User: The target is the type I-E CRISPR-associated protein Cse2/CasB from Actinomycetes.

Target sequence: MSEKLVLSSGKCFLHEVLCRREEKEYRQNRANLRRGADTTTEVYAFPYVYPQLPQEATTQERLVLMRVAALAAEFGNIPAVGSDTPAKSLGRWAYEVSRQRMLDRQQQVAFNPKKLDVVGERLAYLHTQDFEEAVRAVSRLMSIASSLSNVPAFDYIALYSLFSYWGNGISEKSQRVRMRVLQDYYGSFGSLIE

Starting minibinder: SEELLEALKSEAAGLVYAAYVQVLMEEGGEEEVSESDDPVDQALNEFRREARRAKRRGEDPMPLIKSAYRRVLSILMEQAQ

Modelled complex:
């Protein structure tokens, strides 16, 4: 029950950030939320994030919301998926980044199991990375996406859910959650094997 | 349905390719062997063992990848019934 309330409260706040991040009157909120990306500056984001979750929310649950909100505040040029669209996993989005990057470079869209592209290389170790490392990895992918001619829409709500279940990498559930990113990425290239 | 079959093909490809990338990215360290009663996990573990051997021998991985894909897809289709 309380886990469900924490998640729904965090999603509600992320919808607010996504709706308002380009508004002039949200400029100060956005600037402070951006500082939530990193432990050295996160204190500036505390007043904007900590009240959004129920009192029983753990420190980790608050950090997950703060880091995802910081990405939403930072990457205004990366569109969010529409509220009426199916969820888009991080792995599916990373495929769209690879696809668009290949198209921008006038390359054939294909998966080569002998030679990973830069997106695939960054994803290959993601399941071994702790939460803070994984956030930085996603931020780097979003930076790559920002330079594309057609920037794929990002699902910040799906990312929030993913990181809420990131765990410690030891439990079976955490391992499955983390590995799903890579599985979705390569599955999205379709059936090249038949 | 055709949509279901395409989703299962995507799932099987994702599982096998992810397992192959794990083998490629291993730095010669310890291999973690996880026992499981799940037939998909069993198929993927056997594939990882075969892929590690092929990597050490410099062999083309595509026959192993195709074989693992067909096996995993078959299991997923049976589970979907």
């Amino acid at each position: 029950m309380s886990e469900k309330l924490v998640l729904s409260s965090g999603k509600c706040f992320l919808h607010e950030v996504l709706c308002r991040r380009e508004e002039k009157e949200y400029r100060q909120n956005r600037a402070n939320l951006r500082r939530g990306a990193d432990t050295t500056t996160e204190v500036y984001a505390f007043p904007y994030v900590y009240p959004q979750l129920p009192q029983e929310a753990t420190t980790q649950e608050r950090l997950v919301l703060m880091r995802v909100a910081a990405l939403a505040a930072e990457f205004g040029n990366i569109p969010a998926v529409g509220s009426d669209t199916p969820a888009k996993s991080l792995g599916r989005w990373a495929y769209e980044v690879s696809r668009q990057r290949m198209l921008d470079r006038q390359q054939q869209v294909a998966f080569n199991p002998k030679k990973l592209d830069v997106v695939g290389e960054r994803l290959a170790y993601l399941h071994t990375q702790d939460f803070e490392e994984a956030v930085r990895a996603v931020s780097r992918l979003m930076s790559i996406a920002s330079s594309l001619s057609n920037v794929p829409a990002f699902d910040y709500i799906a990312l929030y859910s993913l990181f809420s279940y990131w765990g410690n990498g030891i439990s079976e559930k955490s391992q499955r959650v983390r590995m799903r990113v890579l599985q979705d990425y390569y599955g999205s290239f379709g059936s090249l094997i038949e | 349905s055709e949509e279901l079959l395409e989703a299962l093909k995507s799932e099987a490809a994702g599982l096998v390719y992810a397992a192959y990338v794990q083998v490629l990215m291993e730095e010669g360290g310890e291999e973690e062997v996880s026992e499981s009663d799940d037939p998909v996990d069993q198929a993927l573990n056997e594939f990882r063992r075969e892929a590690r051997r092929a990597k050490r021998r410099g062999e083309d991985p595509m026959p192993l990848i195709k074989s693992a894909y067909r096996r995993v897809l078959s299991i997923l289709m049976e589970q979907a019934q």

Expert: The structures and outcomes here are all computed predictions, not laboratory measurements.

User: What does Y17W + V21W + M25F do to the binder?

Expert: On the target, these helix 1 residues touch Phe111, Tyr186 and Ile193 (position 17), Ala124, Leu182 and Tyr186 (position 21), and Ala124 and Tyr125 (position 25). The modelled interaction gets much weaker. The mutant cannot be placed reliably, perhaps because the larger rings together overcrowd the interface.

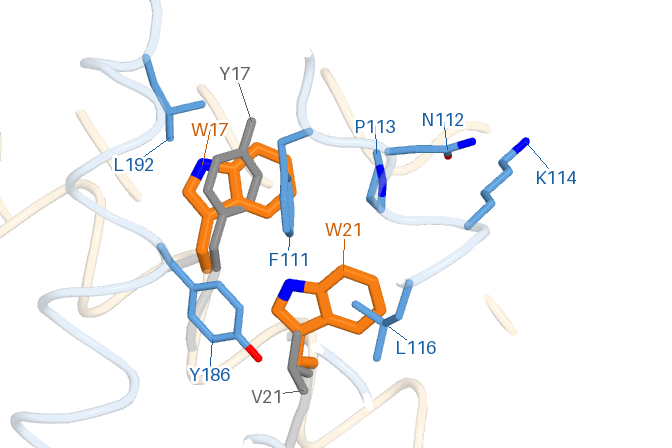
V21W and Y17W near target Phe111, Pro113 and Tyr186, with old side chains gray, new ones orange and target residues blue. Each close-up shows one of several predicted models, with close polar atoms joined by dashes; the discussion ignores those that don't recur across predictions.

User: What about S10R?

Expert: Binder Ser10 hydrogen-bonds to the backbone of target Gly187. Predicted stability is about unchanged. Arginine rests against the same glycine, possibly offsetting the lost bond, and is not kept.

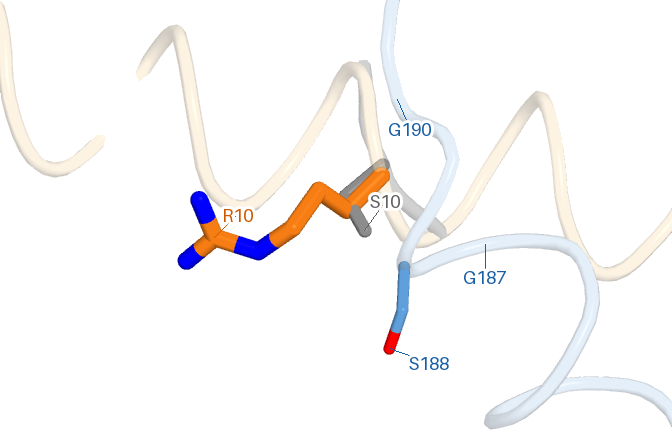
S10R beside target Gly187, Ser188 and Gly190.

User: And G14N + L15H + L24W?

Expert: In helix 1, binder Gly14 grazes target Gln183, Tyr186 and Gly187, Leu15 lies against target Gln183, and Leu24 brushes target Pro113. This combination is predicted to destabilize the complex greatly. No dependable binding arrangement emerges. Position 14 may lack room for a side chain, though any of the mutations could be responsible.

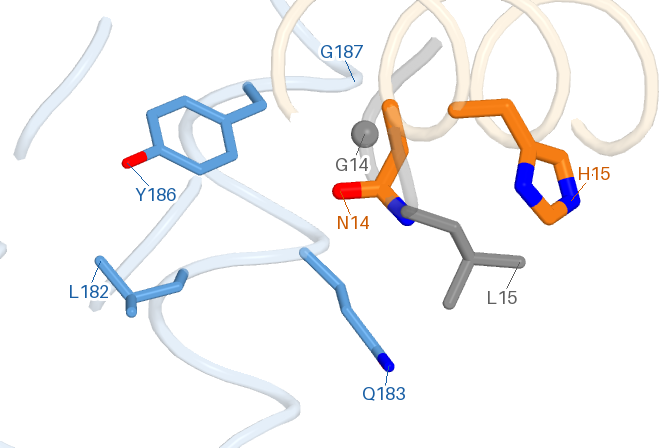
G14N and L15H with target Leu182, Gln183, Tyr186 and Gly187.

User: How does K9W fare?

Expert: Binder Lys9, in helix 1, forms a salt bridge with target Glu194. With tryptophan, the modelled interaction gets far weaker. The binder's placement becomes uncertain, suggesting that a bulky, uncharged ring suits this position poorly.

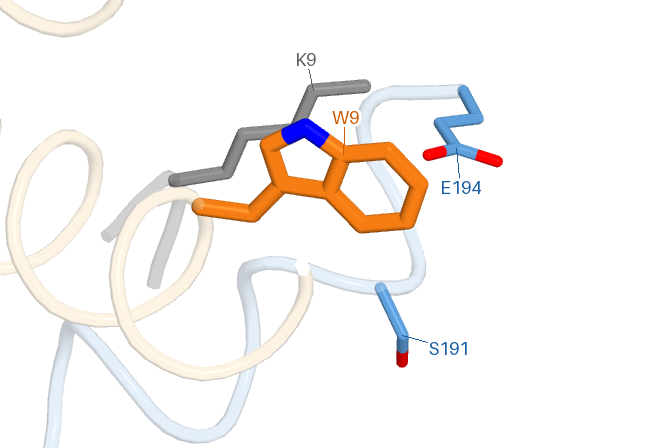
K9W near target Ser191 and Glu194.

User: And K9R?

Expert: This replaces the same lysine opposite target Glu194. The prediction hardly moves. Arginine makes no lasting target contact, so positive charge or polarity may matter more than the bridge itself. The starting design remains the running best.

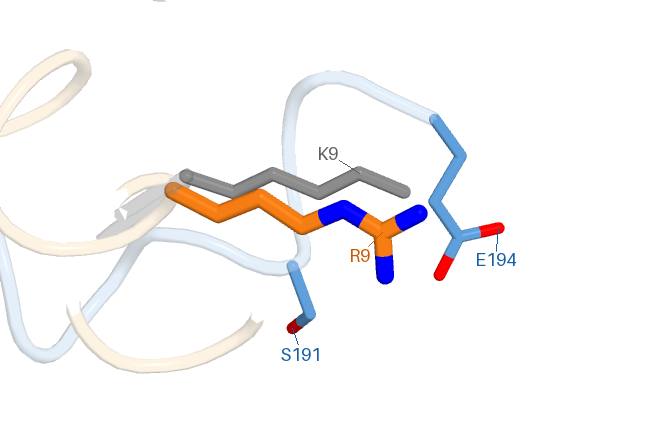
K9R near target Ser191 and Glu194.

User: What happens with Y17W + A18M + I65F?

Expert: Binder Tyr17 meets target Phe111, Tyr186 and Ile193, Ala18 sits against target Leu182 and Gln183, and Ile65, in helix 3, skims target Pro113. The mutations are predicted to destabilize the complex. The docking is too uncertain to assign contacts. Every side chain grows, so crowding is plausible.

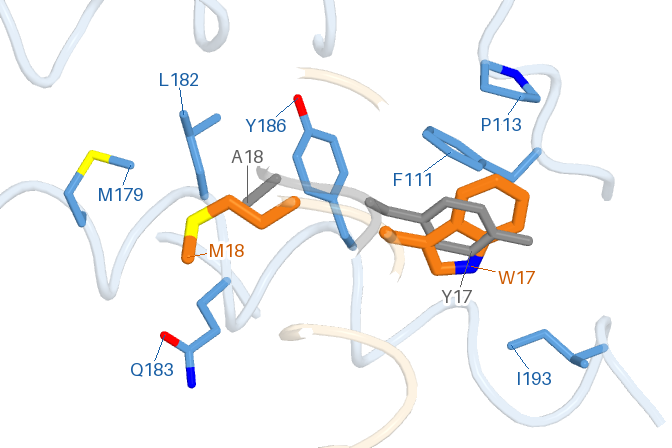
Y17W and A18M among target Phe111, Leu182, Gln183 and Tyr186.

User: What about E11G + L15E + M62Q?

Expert: Binder Glu11 forms a salt bridge with target Arg180, Leu15 touches target Gln183, and Met62, in helix 3, touches target Pro113. The modelled interaction gets weaker, leaving no trustworthy placement. Losing the charge pair, removing nonpolar surface and putting flexible glycine in a helix could each contribute.

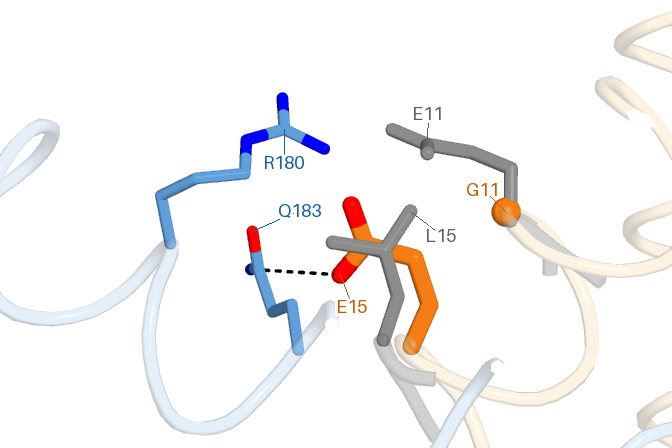
L15E and E11G with target Arg180 and Gln183.

User: And L15Q alone?

Expert: Binder Leu15 leans on target Gln183. The mutation is predicted to stabilize the complex, and this mutant becomes the running best. Glutamine keeps that contact, and its amide probably suits a polar neighbour better, although no new hydrogen bond appears.

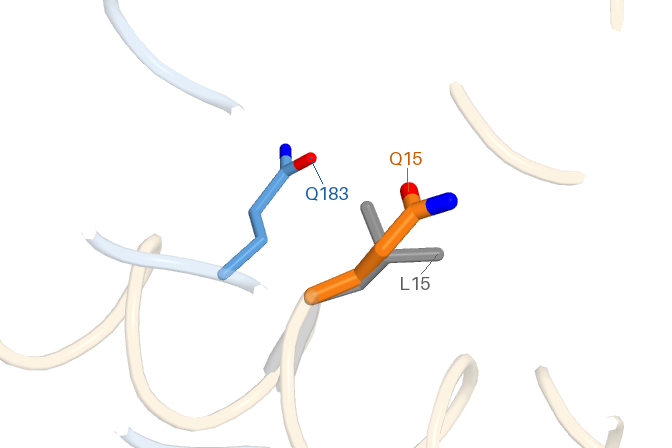
L15Q beside target Gln183.

User: What does P61Q do?

Expert: In the running best, Pro61 of helix 3 rests against target Lys114. The modelled interaction weakens. Glutamine holds no consistent target contact, so the rigid proline ring may offer the lysine a better surface.

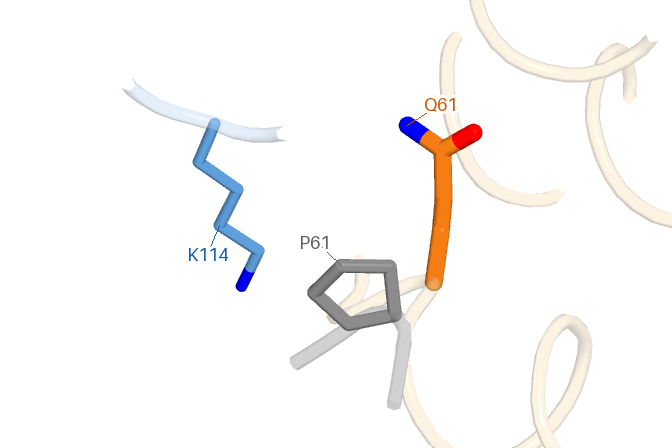
P61Q beside target Lys114.

User: How about A7R + K9R + V21Q?

Expert: Binder Ala7 has no regular partner, Lys9 pairs with target Glu194, and Val21 nestles among target Leu116, Ala124, Leu182 and Tyr186. Together the mutations are predicted to destabilize the complex. Neither arginine engages the target steadily. Gln21 keeps target Tyr186 and hydrogen-bonds to the backbone of target Pro113, but loses valine's other contacts. Polarity in this greasy patch may be the cost, though its effect is not isolated.

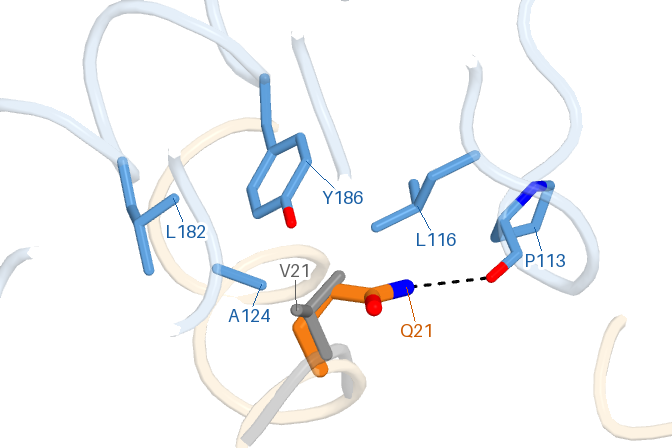
V21Q among target Pro113, Leu116, Ala124, Leu182 and Tyr186.

User: And V21F?

Expert: Binder Val21 starts in that same nonpolar patch. The modelled interaction holds about level, so valine stays. Phenylalanine keeps target Leu116 and Tyr186 and trades Ala124 and Leu182 for Phe111 and Pro113, while binder Ala18 shifts from target Leu182 to Tyr186. This looks like an even exchange of hydrophobic contacts.

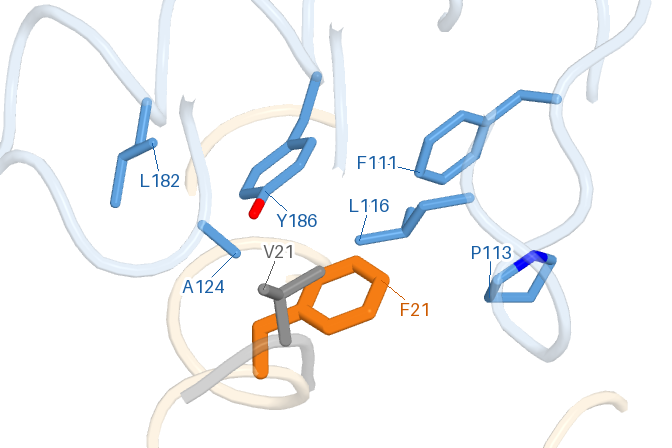
V21F among target Phe111, Pro113, Leu116 and Tyr186.

User: What comes of S10A + Q22M + E30G?

Expert: Binder Ser10 bonds to the backbone of target Gly187, Gln22 in helix 1 touches target Met179, and loop residue Glu30 has no stable target contact. The modelled interaction gets stronger, and all three are carried forward. Ala10 lies against target Gly187, and Met22 reaches target Ala124, His127, Met179 and Leu182, while binder Val21 gives up Ala124 and Leu182. Flexible, nonpolar methionine plausibly fills this patch better, but the credit cannot be assigned to it alone.

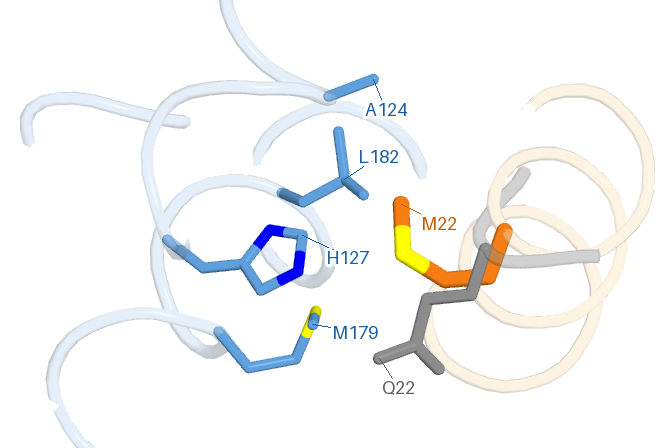
Q22M among target Ala124, His127, Met179 and Leu182.

User: What about A13H + Y17M + V21M?

Expert: Binder Ala13 touches target Gly190, Tyr17 touches target Phe111, Tyr186 and Ile193, and Val21 touches target Leu116 and Tyr186. The predicted effect is destabilizing. His13 adds a hydrogen bond to the backbone of target Tyr186, Met17 swaps target Ile193 for Pro113, and Met21 keeps valine's partners. Binder Ala18, Met22 and Met62 lose target Leu182, Ala124 and Pro113 respectively, suggesting that the surrounding fit suffers.

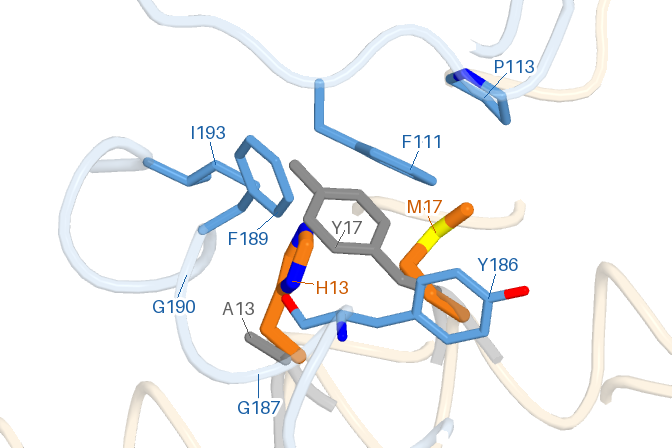
A13H and Y17M with target Phe111, Pro113, Tyr186, Gly190 and Ile193.

User: How does A10R fare?

Expert: Binder Ala10 sits against target Gly187. The modelled interaction gets much stronger, making this the running best. Arg10 keeps that contact, binder Ala13 also reaches Gly187, Tyr17 hydrogen-bonds to the backbone of target Gly190, and Val21 gains target Phe111. Binder Met22 loses target Ala124, and Tyr69 loses target Ile193. Arginine forms no salt bridge, so the helix may simply seat better. Since S10R was neutral, the gain may depend on the intervening mutations.

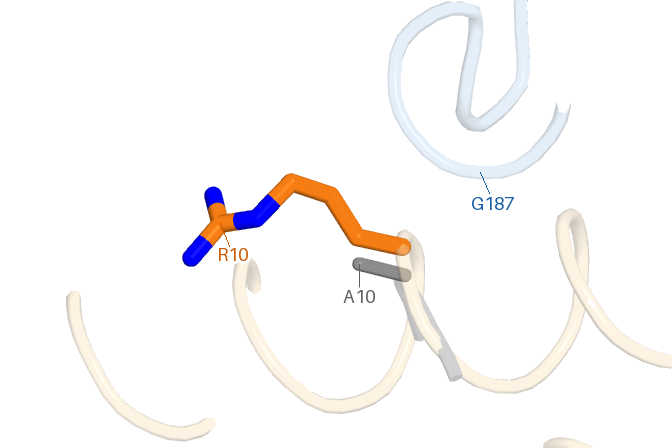
A10R beside target Gly187.

User: And K9L?

Expert: Binder Lys9 now only brushes target Gly190. Leucine is predicted to destabilize the complex severely. It finds no steady partner, binder Ala13 loses target Gly187 and Gly190, and Tyr17 loses its bond to Gly190. Alongside K9W and K9R, this suggests that position 9 needs a positive or at least hydrophilic side chain, though its direct contacts do not explain why.

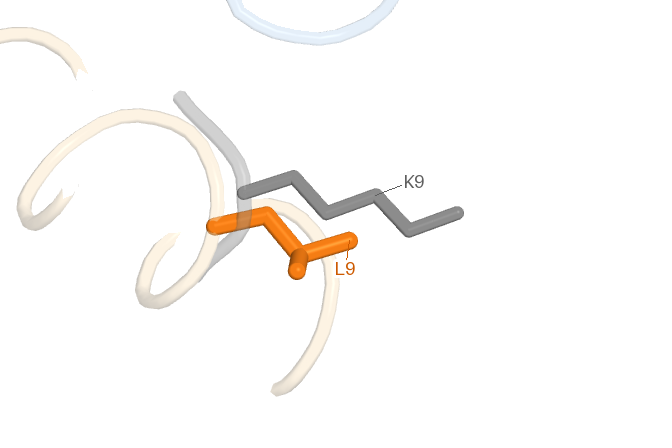
K9L on the binder, with no target residue close enough to draw.

User: What does Y17L do?

Expert: Binder Tyr17 contacts target Phe111, Tyr186 and Ile193 and bonds to the Gly190 backbone. Predicted stability stays about the same, so tyrosine remains. Leucine keeps the nonpolar contacts without the bond. Some neighbouring packing is lost, but binder Lys9 regains its bridge to target Glu194, and binder Tyr20 gains target Phe111 and a hydrogen bond to the Pro113 backbone, which may compensate.

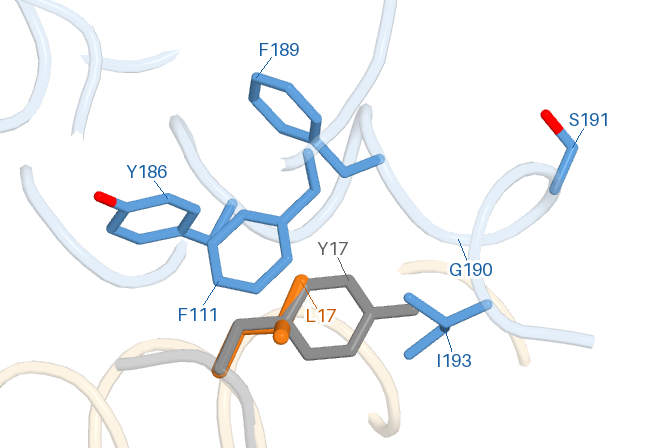
Y17L among target Phe111, Tyr186, Gly190 and Ile193.

User: Which design is best overall?

Expert: The one carrying S10R + L15Q + Q22M + E30G, whose modelled interaction is far stronger than the starting design's and whose interface is predicted with confidence.

Final sequence: SEELLEALKREAAGQVYAAYVMVLMEEGGGEEVSESDDPVDQALNEFRREARRAKRRGEDPMPLIKSAYRRVLSILMEQAQ

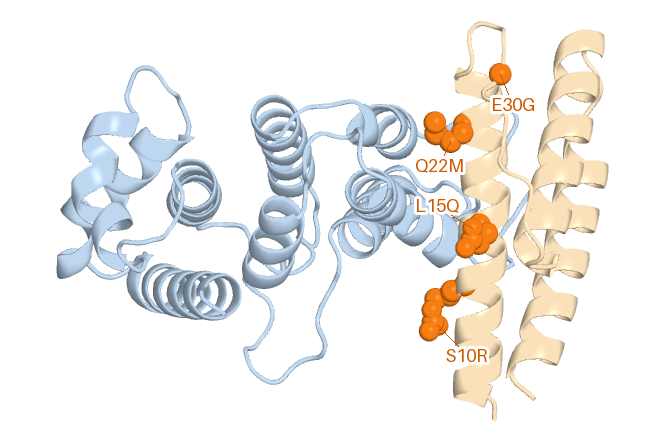
The final complex, with the target pale blue, the binder pale orange and side chains that differ from the start as orange spheres.

User: What does this target want from a binder?

Expert: The predictions favor a largely nonpolar face on helix 1. Binder position 17 takes tyrosine or leucine against target Phe111, Tyr186 and Ile193, and position 21 takes valine or phenylalanine against target Leu116 and Tyr186. In the best design, binder Ala18, Met22 and Met25 extend this face over target Leu182, Met179 and Tyr125, while Met62 and Ile65 of helix 3 cover target Pro113 and Ile193.

Around that core, they favor lysine or arginine at binder position 9, arginine at 10 in the final background, glutamine at 15 and proline at 61, with binder Glu11 and Asp60 pairing with target Arg180 and Lys114. They disfavor hydrophobic residues at position 9. On the less certain evidence of combined mutations, they also argue against enlarging several interface residues at once, making position 21 polar or removing Glu11.